User: The target is peptide deformylase from an unclassified Bacteroides, the enzyme that removes the formyl group from newly made proteins.

Target sequence: MTVPIISYGHKVLRQVCRDVDPGDPGIEAMMANLTDTLDAADGVGLAAPQINEAMRLFMVDTQKLYARMNEENRAVYFPEGQGIREIFINARITKQSNDTYIDTEGCLSIPTIYEDIERNWRIEIEYVNSEFKKQKREFSSLTARAIQHEFDHTQGILFTDHLSPLKKKLLGSKLHQIAKGKIITEYAMKFSG

Starting nanobody: QVQLVESGGGLVQAEGSLRLSCLVSGDISTYYSLGWYRQAPGKQREFVARIKDDGSTDYADSVRGRFTISKDNSKKTLYLQMGSLQPEDTAVYYCRLLKNQFYWGQGTQVTVSS

Folding the sequences together gives this model.
């Protein structure tokens, strides 16, 4: 089912999440809630803390973006293949390329704020998938960016943490408004204050 | 699904001007950022200009002072006024809308002859 997305300012977004244990009761429902909530918000990724669960679980869906792009746009964002629709459990980034690049990021928990963020171009990641099978895969470009963004959520890190002190100061009023719920979104949210 | 249609590209002499338009099939007031990007042959796609929902604008250094981004919510159109065009401005120009994810147009060719 679709559940409210936790807004900036809520303590759960700053927690270092715990591992998912095999056989945790309700894990299948939690994965379904994550999936349904991401789809309803038409987003690229969502991590468990954003639905009030401090667990090392996130989802990335870049397949929808790939399907909507022409060949020229696909060459930019998906140079090495199609997008993914994947759940990541207990993920650990094991390699990061020296090459980095800047592109725009936003966050469903921090609506209305979009800023340019530098990320590694390519990563290697180990994780357990939704079928509870161990995976070791490489990703690049847009998909790697989305994965790094969602992985950070499980570590209590927000994309705004990558901004300069000056930029963070300039965003202070907007961040306060988001925390207080003084914004309009097309998806349900739970605010801290 | 939202559709984006760029127009206004073409061939123009150096120091000339063009106005690009991006017609959107839906309400553009709901997007947090609307922008233009370009890609020259053999180069990576680069940011050109954006306008945010609060009205603020950003420009790449290479176009600041020469290009002006604007939008018209009633006409569902994003604009890029390009002045003092140079051969290095030759590229395919793409509009991009940003809400919970981003949406790209198909591109319009701008060619600046010397």
């Amino acid at each position: 089912m679709t559940v409210p997305i936790i807004s900036y300012g809520h303590k759960v977004l700053r927690q270092v999440c715990r591992d998912v244990d095999p056989g945790d009761p309700g894990i299948e429902a939690m994965m379904a809630n994550l999936t349904d909530t991401l789809d309803a918000a038409d987003g690229v990724g969502l991590a468990a803390p954003q639905i009030n669960e401090a667990m090392r679980l996130f989802m990335v869906d870049t397949q929808k973006l790939y399907a909507r792009m022409n060949e020229e746009n696909r060459a930019v964002y998906f140079p090495e293949g199609q997008g993914i629709r994947e759940i990541f459990i207990n993920a650990r980034i094991t390699k990061q390329s020296n090459d980095t690049y800047i592109d725009t990021e936003g966050c469903l928990s921090i609506p209305t704020i979009y800023e340019d963020i530098e990320r590694n171009w390519r990563i290697e990641i180990e994780y357990v998938n939704s079928e509870f099978k161990k995976q070791k895969r490489e990703f690049s470009s847009l998909t790697a960016r989305a994965i790094q963004h969602e992985f950070d959520h499980t570590q209590g890190i927000l994309f705004t943490d990558h901004l300069s002190p000056l930029k963070k100061k300039l965003l202070g009023s907007k961040l306060h408004q988001i925390a207080k719920g003084k914004i309009i979104t097309e998806y349900a949210m739970k605010f801290s204050g | 699904q939202v559709q984006l249609v760029e127009s206004g590209g073409g061939l123009v002499q150096a120091e000339g001007s063009l106005r690009l338009s991006c017609l959107v099939s839906g309400d553009i007031s709901t997007y947090y950022s609307l922008g233009w990007y370009r890609q020259a042959p053999g180069k990576q796609r680069e940011f050109v200009a954006r306008i945010k929902d609060d009205g603020s604008t950003d420009y790449a250094d290479s176009v600041r002072g020469r290009f002006t981004i604007s939008k018209d919510n009633s006409k569902k159109t994003l604009y890029l006024q390009m002045g003092s065009l140079q051969p290095e401005d030759t590229a395919v120009y793409y509009c991009r809308l940003l809400k919970n994810q981003f949406y790209w147009g198909q591109g319009t060719q701008v060619t600046v002859s010397s």

Where does the binder sit?

Model: Its CDR3 reaches the target's A41 and D42, the helix carrying L65 and R68, and Y114 and E186. CDR1 also meets target Y114, while CDR2 faces target E115, D116 and K174. Numbering is sequential along each chain, not an antibody scheme. All structures and binding outcomes here are computed, not measured.

User: What happens with binder swaps Y to S at position 32 and N to L at position 100?

Model: The modelled interface deteriorates relative to the parent, the best design so far. Parent Y32 rests against target T112 and Y114, and N100 hydrogen-bonds to the target's A41 backbone. The variant cannot be placed reliably, and either swap could be responsible.

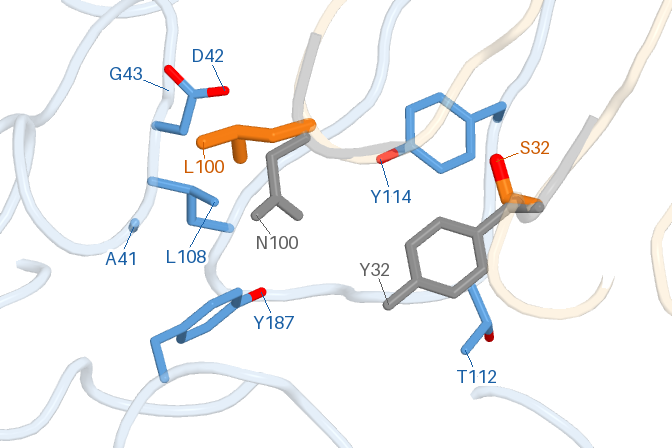
Swaps at 32 and 100 overlaid on the parent's pose near target Y114 and A41, with old side chains gray, new ones orange and target residues blue. Only one of the repeated predictions is pictured each time, with dashes for its possible hydrogen bonds; the text goes by what most predictions agree on, which may be fewer bonds.

User: And L to Q at position 98 with Q to Y at position 101?

Model: A weaker binder is expected. Parent L98 touches target T104 and Y114, while Q101 hydrogen-bonds to target D42 and R68. Tyrosine may be too bulky there, but the new pose is uncertain and neither swap is isolated.

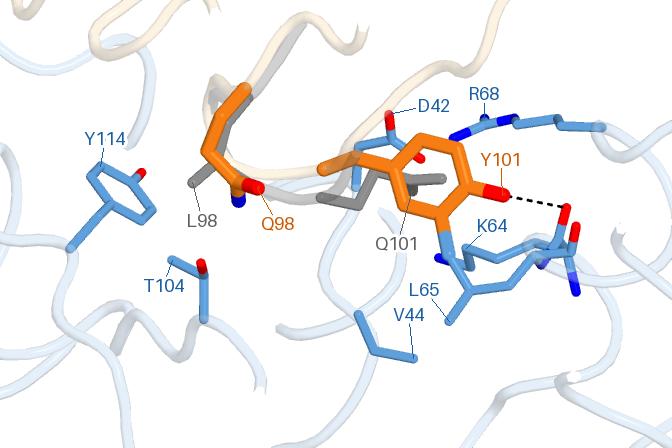
Swaps at 98 and 101 beside target D42, R68 and Y114.

User: R to I at position 50 with K to L at position 99?

Model: The modelled interface deteriorates sharply. Parent R50 and K99 form salt bridges with target D116 and E186, respectively. No dependable pose emerges, but neither hydrophobic replacement can supply that charge.

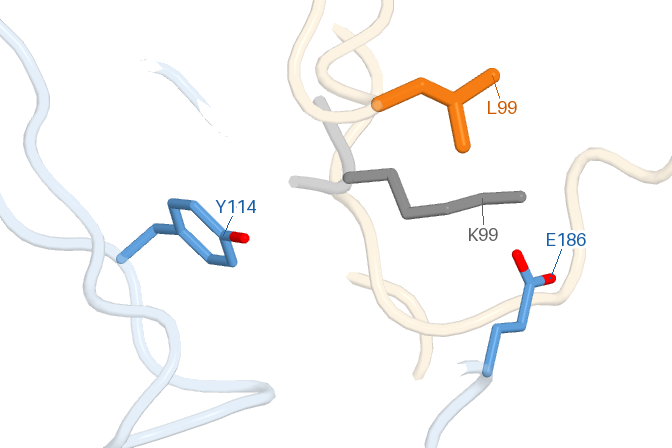
K to L at position 99, overlaid on the parent's pose near target Y114 and E186.

User: L to N at position 98?

Model: The modelled interface improves, making this the parent. N98 keeps target Y114 but leaves T104, which now hydrogen-bonds to binder Y37 instead of R96. Binder Y32 gains target P111 and binder N100 gains target Y187, while binder Q1 loses target R68. The smaller, polar residue may let its neighbours settle differently.

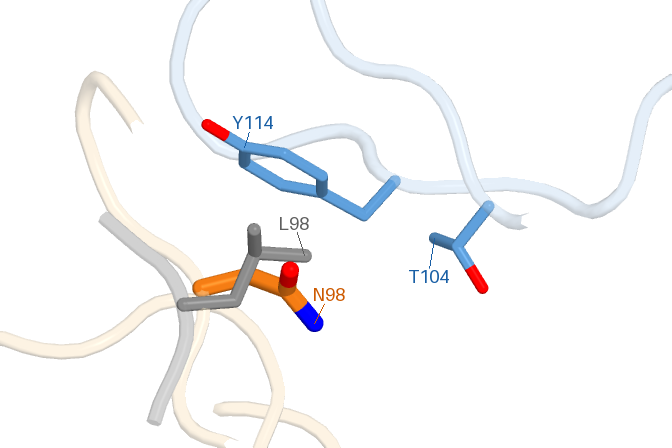
L to N at position 98 beside target T104 and Y114.

User: N to Y at position 100?

Model: This is expected to be a much weaker binder. Parent N100 bonds to the target's A41 backbone and nestles against L108 and Y187. A large ring probably crowds that space, though the variant's placement is unresolved.

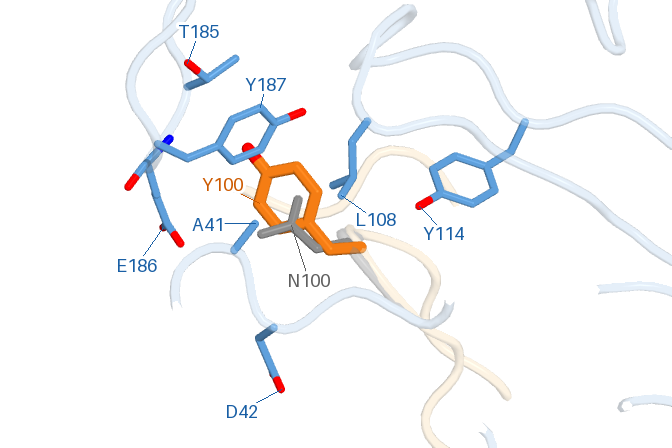
N to Y at position 100, overlaid on the parent's pose near target A41, L108 and Y187.

User: K to M at position 52?

Model: The modelled interface deteriorates greatly. Parent K52 pairs with target E115 but lies near the target's positive K167. With no reliable new pose, the inference is that the salt bridge outweighs that repulsion.

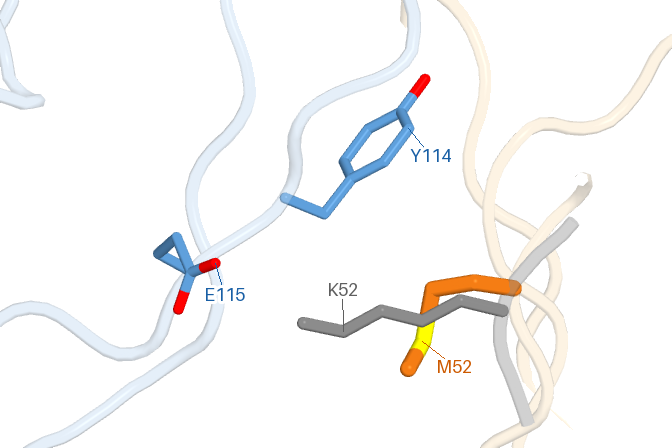
K to M at position 52 beside target Y114 and E115.

User: N to Q at position 100 with Y to L at position 103?

Model: Predicted binding is far weaker, and the pose is uncertain. Glutamine lengthens the amide that meets target A41, while leucine removes the tyrosine that bonds to target D42 and leans on R68. Either could matter.

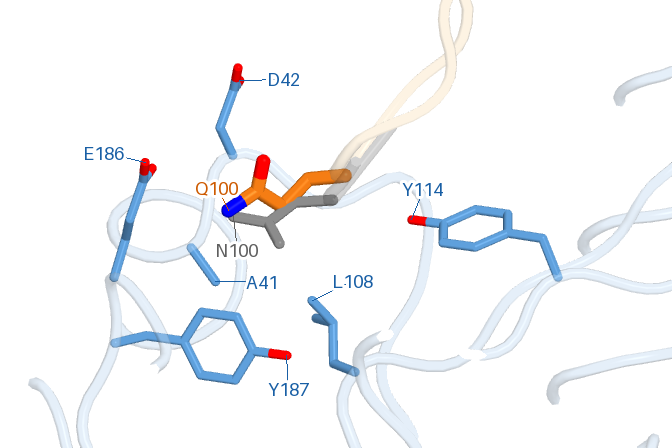
N to Q at position 100 beside target A41, L108 and Y187.

User: Y to M at position 32 with N to S at position 100?

Model: A much weaker binder is expected, with no settled pose. Methionine lacks the ring covering target P111, T112 and Y114, and serine may be too short to reach target A41.

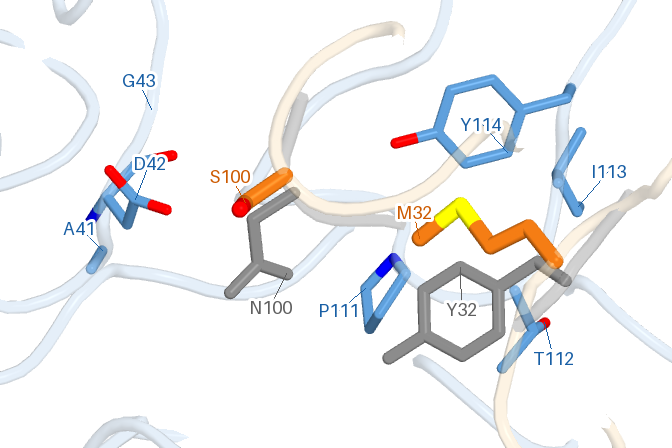
Swaps at 32 and 100 overlaid on the parent's pose near target P111, Y114 and A41.

User: D to E at position 53 with Q to N at position 101?

Model: The modelled interface improves, and both swaps carry forward. The shorter N101 keeps the hydrogen bonds to target D42 and R68. E53 gives up a salt bridge to target K174 and only grazes T112. Binder F102 gains a backbone bond to target R68, while binder R50 loses its bond to target T104. The shorter amide may draw CDR3 closer, but neither swap is tested alone.

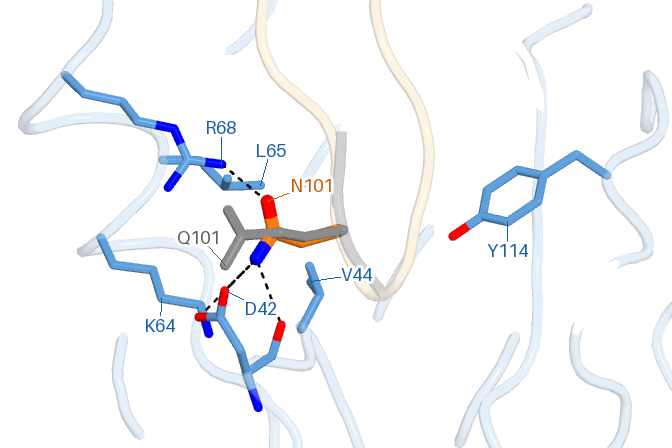
Q to N at position 101 beside target D42, L65 and R68.

User: K to E at position 99?

Model: The modelled interface deteriorates severely. Parent K99 pairs with target E186, so reversing its charge plausibly turns attraction into repulsion, although no trustworthy pose shows this.

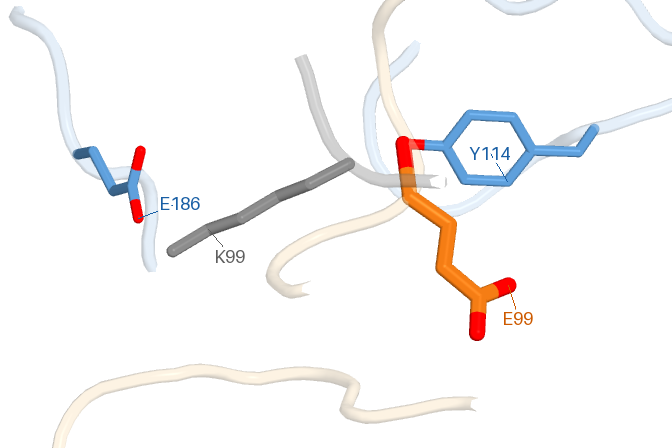
K to E at position 99 beside target Y114 and E186.

User: F to V at position 102?

Model: This variant is expected to bind much more weakly. Parent F102 covers the target's hydrophobic L65, M69 and L142. Valine's branching near the backbone may distort the loop without filling that patch, but its placement is unclear.

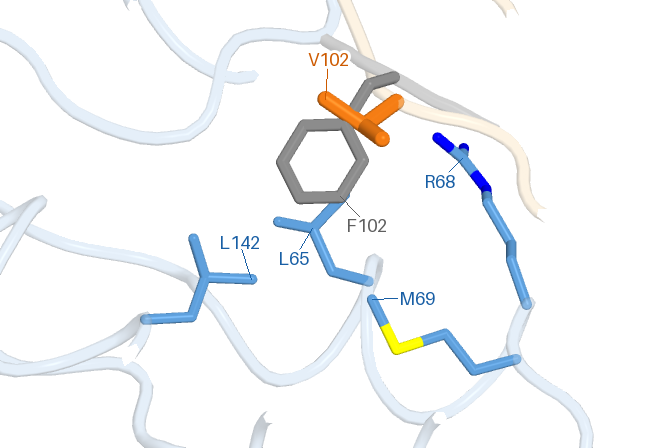
F to V at position 102 beside target L65, M69 and L142.

User: R to P at position 50 with R to H at position 96?

Model: The modelled interface deteriorates steeply, leaving no credible pose. The parent's arginines pair with target D116 and D103, respectively. Histidine is shorter and mostly neutral, while proline removes a charge and may disrupt the binder's strand.

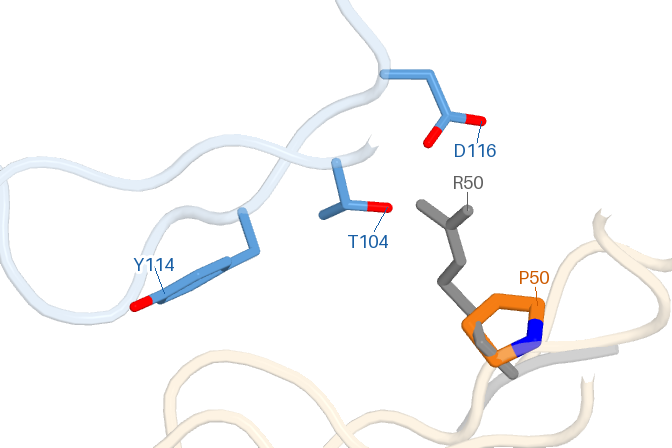
R to P at position 50, overlaid on the parent's pose near target T104 and D116.

User: Y to W at position 32 with K to Y at position 99?

Model: A weaker binder is expected. W32 keeps the same target contacts, and Y99 keeps the backbone bond to target Y114. A hydrogen bond and packing replace the salt bridge to target E186. That lost charge may be the cost, despite a new bond from binder R96 to target Y77.

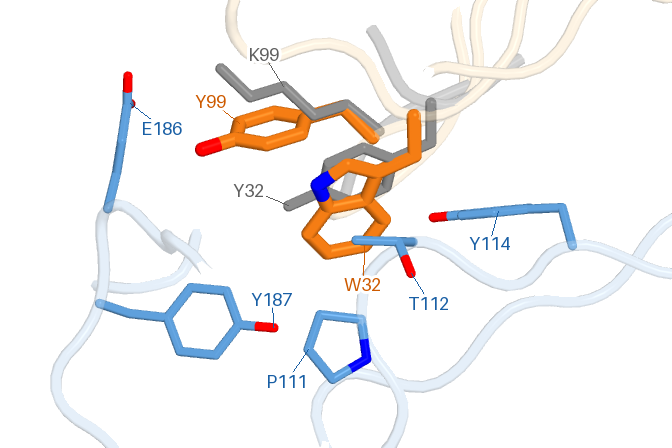
Swaps at 32 and 99 beside target P111, Y114 and E186.

User: N to Y at position 100 with Y to T at position 103?

Model: This variant is expected to be a far weaker binder. Parent N100 bonds to the target's A41 backbone beside L108 and Y187, and parent Y103 leans on target R68. The new pose is undetermined, but tyrosine at 100 already fares poorly alone, so crowding there may be enough, whatever threonine contributes.

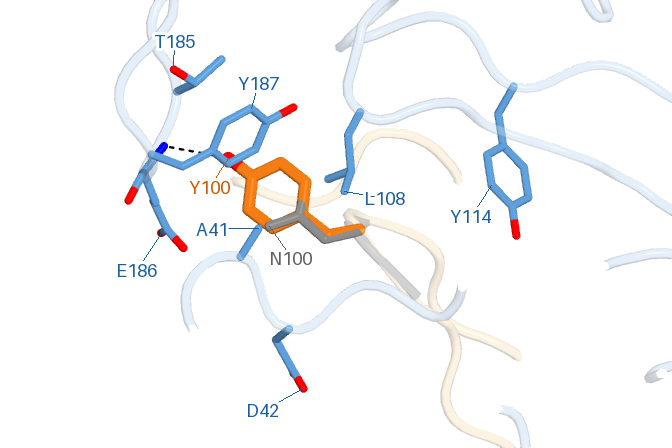
N to Y at position 100 beside target A41, L108 and Y187.

User: Y to E at position 32 with N to E at position 98?

Model: The modelled interface deteriorates greatly. Both glutamates touch target Y114, and E32 loses target P111 but gains hydrogen bonds to T112 and Y114. These contacts hardly explain the result; two added negative charges may suit this acid-rich region poorly.

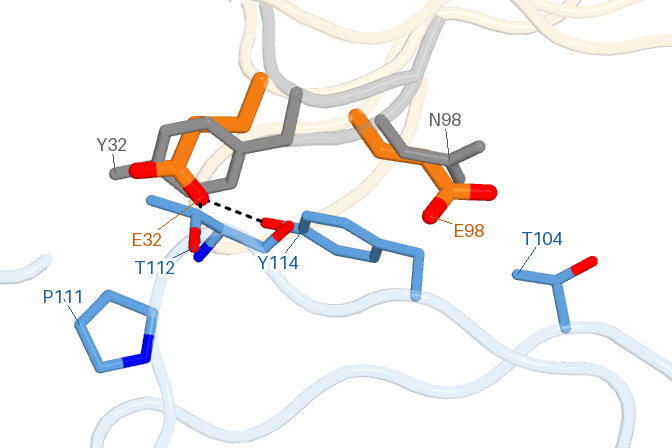
Swaps at 32 and 98 beside target T112 and Y114.

User: K to R at position 52 with F to G at position 102?

Model: The modelled interface improves greatly, and this becomes the parent. R52 keeps the salt bridge to target E115. G102 loses the ring's packing but keeps the backbone bond to target R68, and binder W104 covers target L65, M69 and L142. Binder D54 gains a salt bridge to target K174 and binder S33 meets target Y114, while binder Y37 loses target T104. Glycine may permit a loop shape that valine cannot, though R52 could also account for the gain.

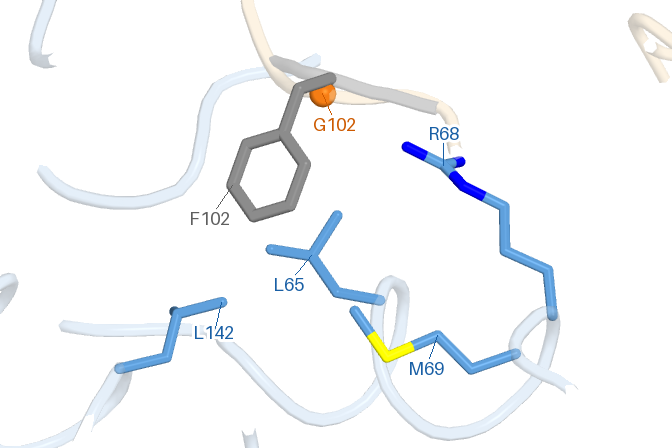
F to G at position 102 beside target L65, R68, M69 and L142.

User: S to P at position 33 with D to S at position 58?

Model: A far weaker binder is expected, with an uncertain pose. Parent S33 touches target Y114, and D58 sits near the like-charged target E115. Proline may distort CDR1 enough to outweigh any relief from repulsion.

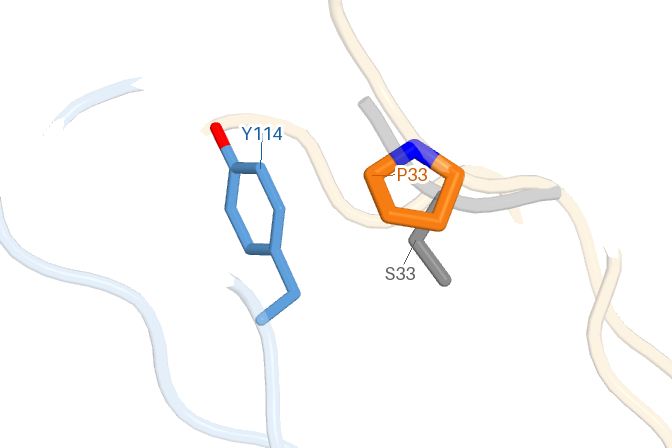
S to P at position 33 beside target Y114.

User: Y to S at position 32 with R to K at position 50?

Model: The modelled interface deteriorates sharply, without a dependable pose. Serine removes the ring against target P111, T112 and Y114. Lysine stays positive but may not reproduce arginine's reach to target D116.

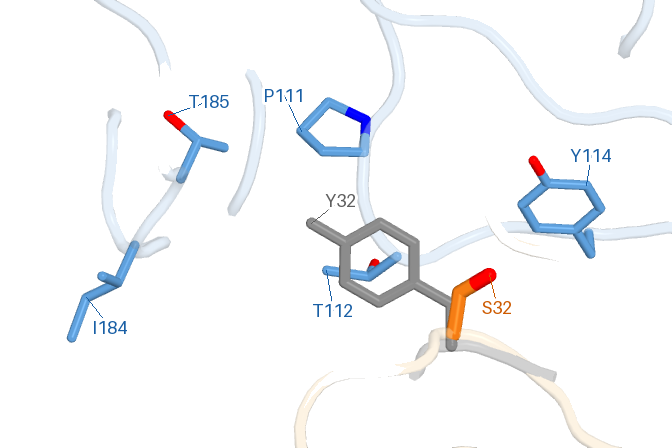
Y to S at position 32, overlaid on the parent's pose near target P111, T112 and Y114.

User: Which design comes out best?

Model: The current parent, expected to be a much stronger binder than the start. It carries K to R at position 52, D to E at 53, L to N at 98, Q to N at 101 and F to G at 102.

Final sequence: QVQLVESGGGLVQAEGSLRLSCLVSGDISTYYSLGWYRQAPGKQREFVARIREDGSTDYADSVRGRFTISKDNSKKTLYLQMGSLQPEDTAVYYCRLNKNNGYWGQGTQVTVSS

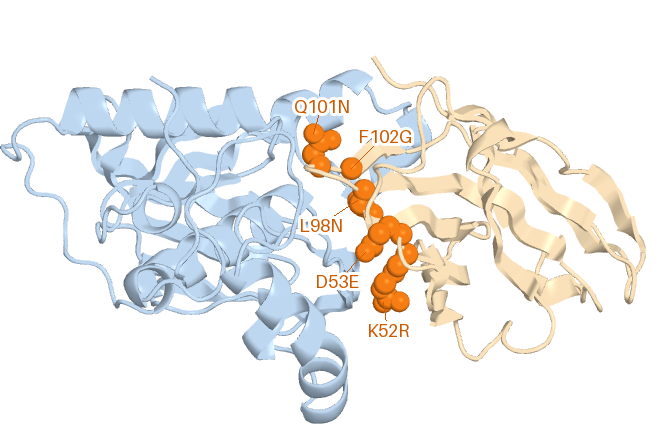
The final complex, with the target pale blue, the binder pale orange and changed side chains as orange spheres.

User: What does this target want from a binder?

Model: The predictions favor positive side chains at binder positions 50, 52, 96 and 99, facing target D116, E115, D103 and E186; single swaps support this at 52 and 99. Acidic binder residues 53 and 54 both pair with target K174 in the final model.

They also favor an aromatic residue at binder position 32, compact asparagines at 98, 100 and 101, and Y103 against target D42 and R68. Binder G102 does well alongside R52, with W104 covering the hydrophobic patch.

The predictions weigh against neutralizing 52, reversing the charge at 99, a bulky ring at 100 and valine at 102. Prolines at 33 or 50 and glutamates at 32 and 98 also look unfavorable, though that evidence comes only from paired swaps.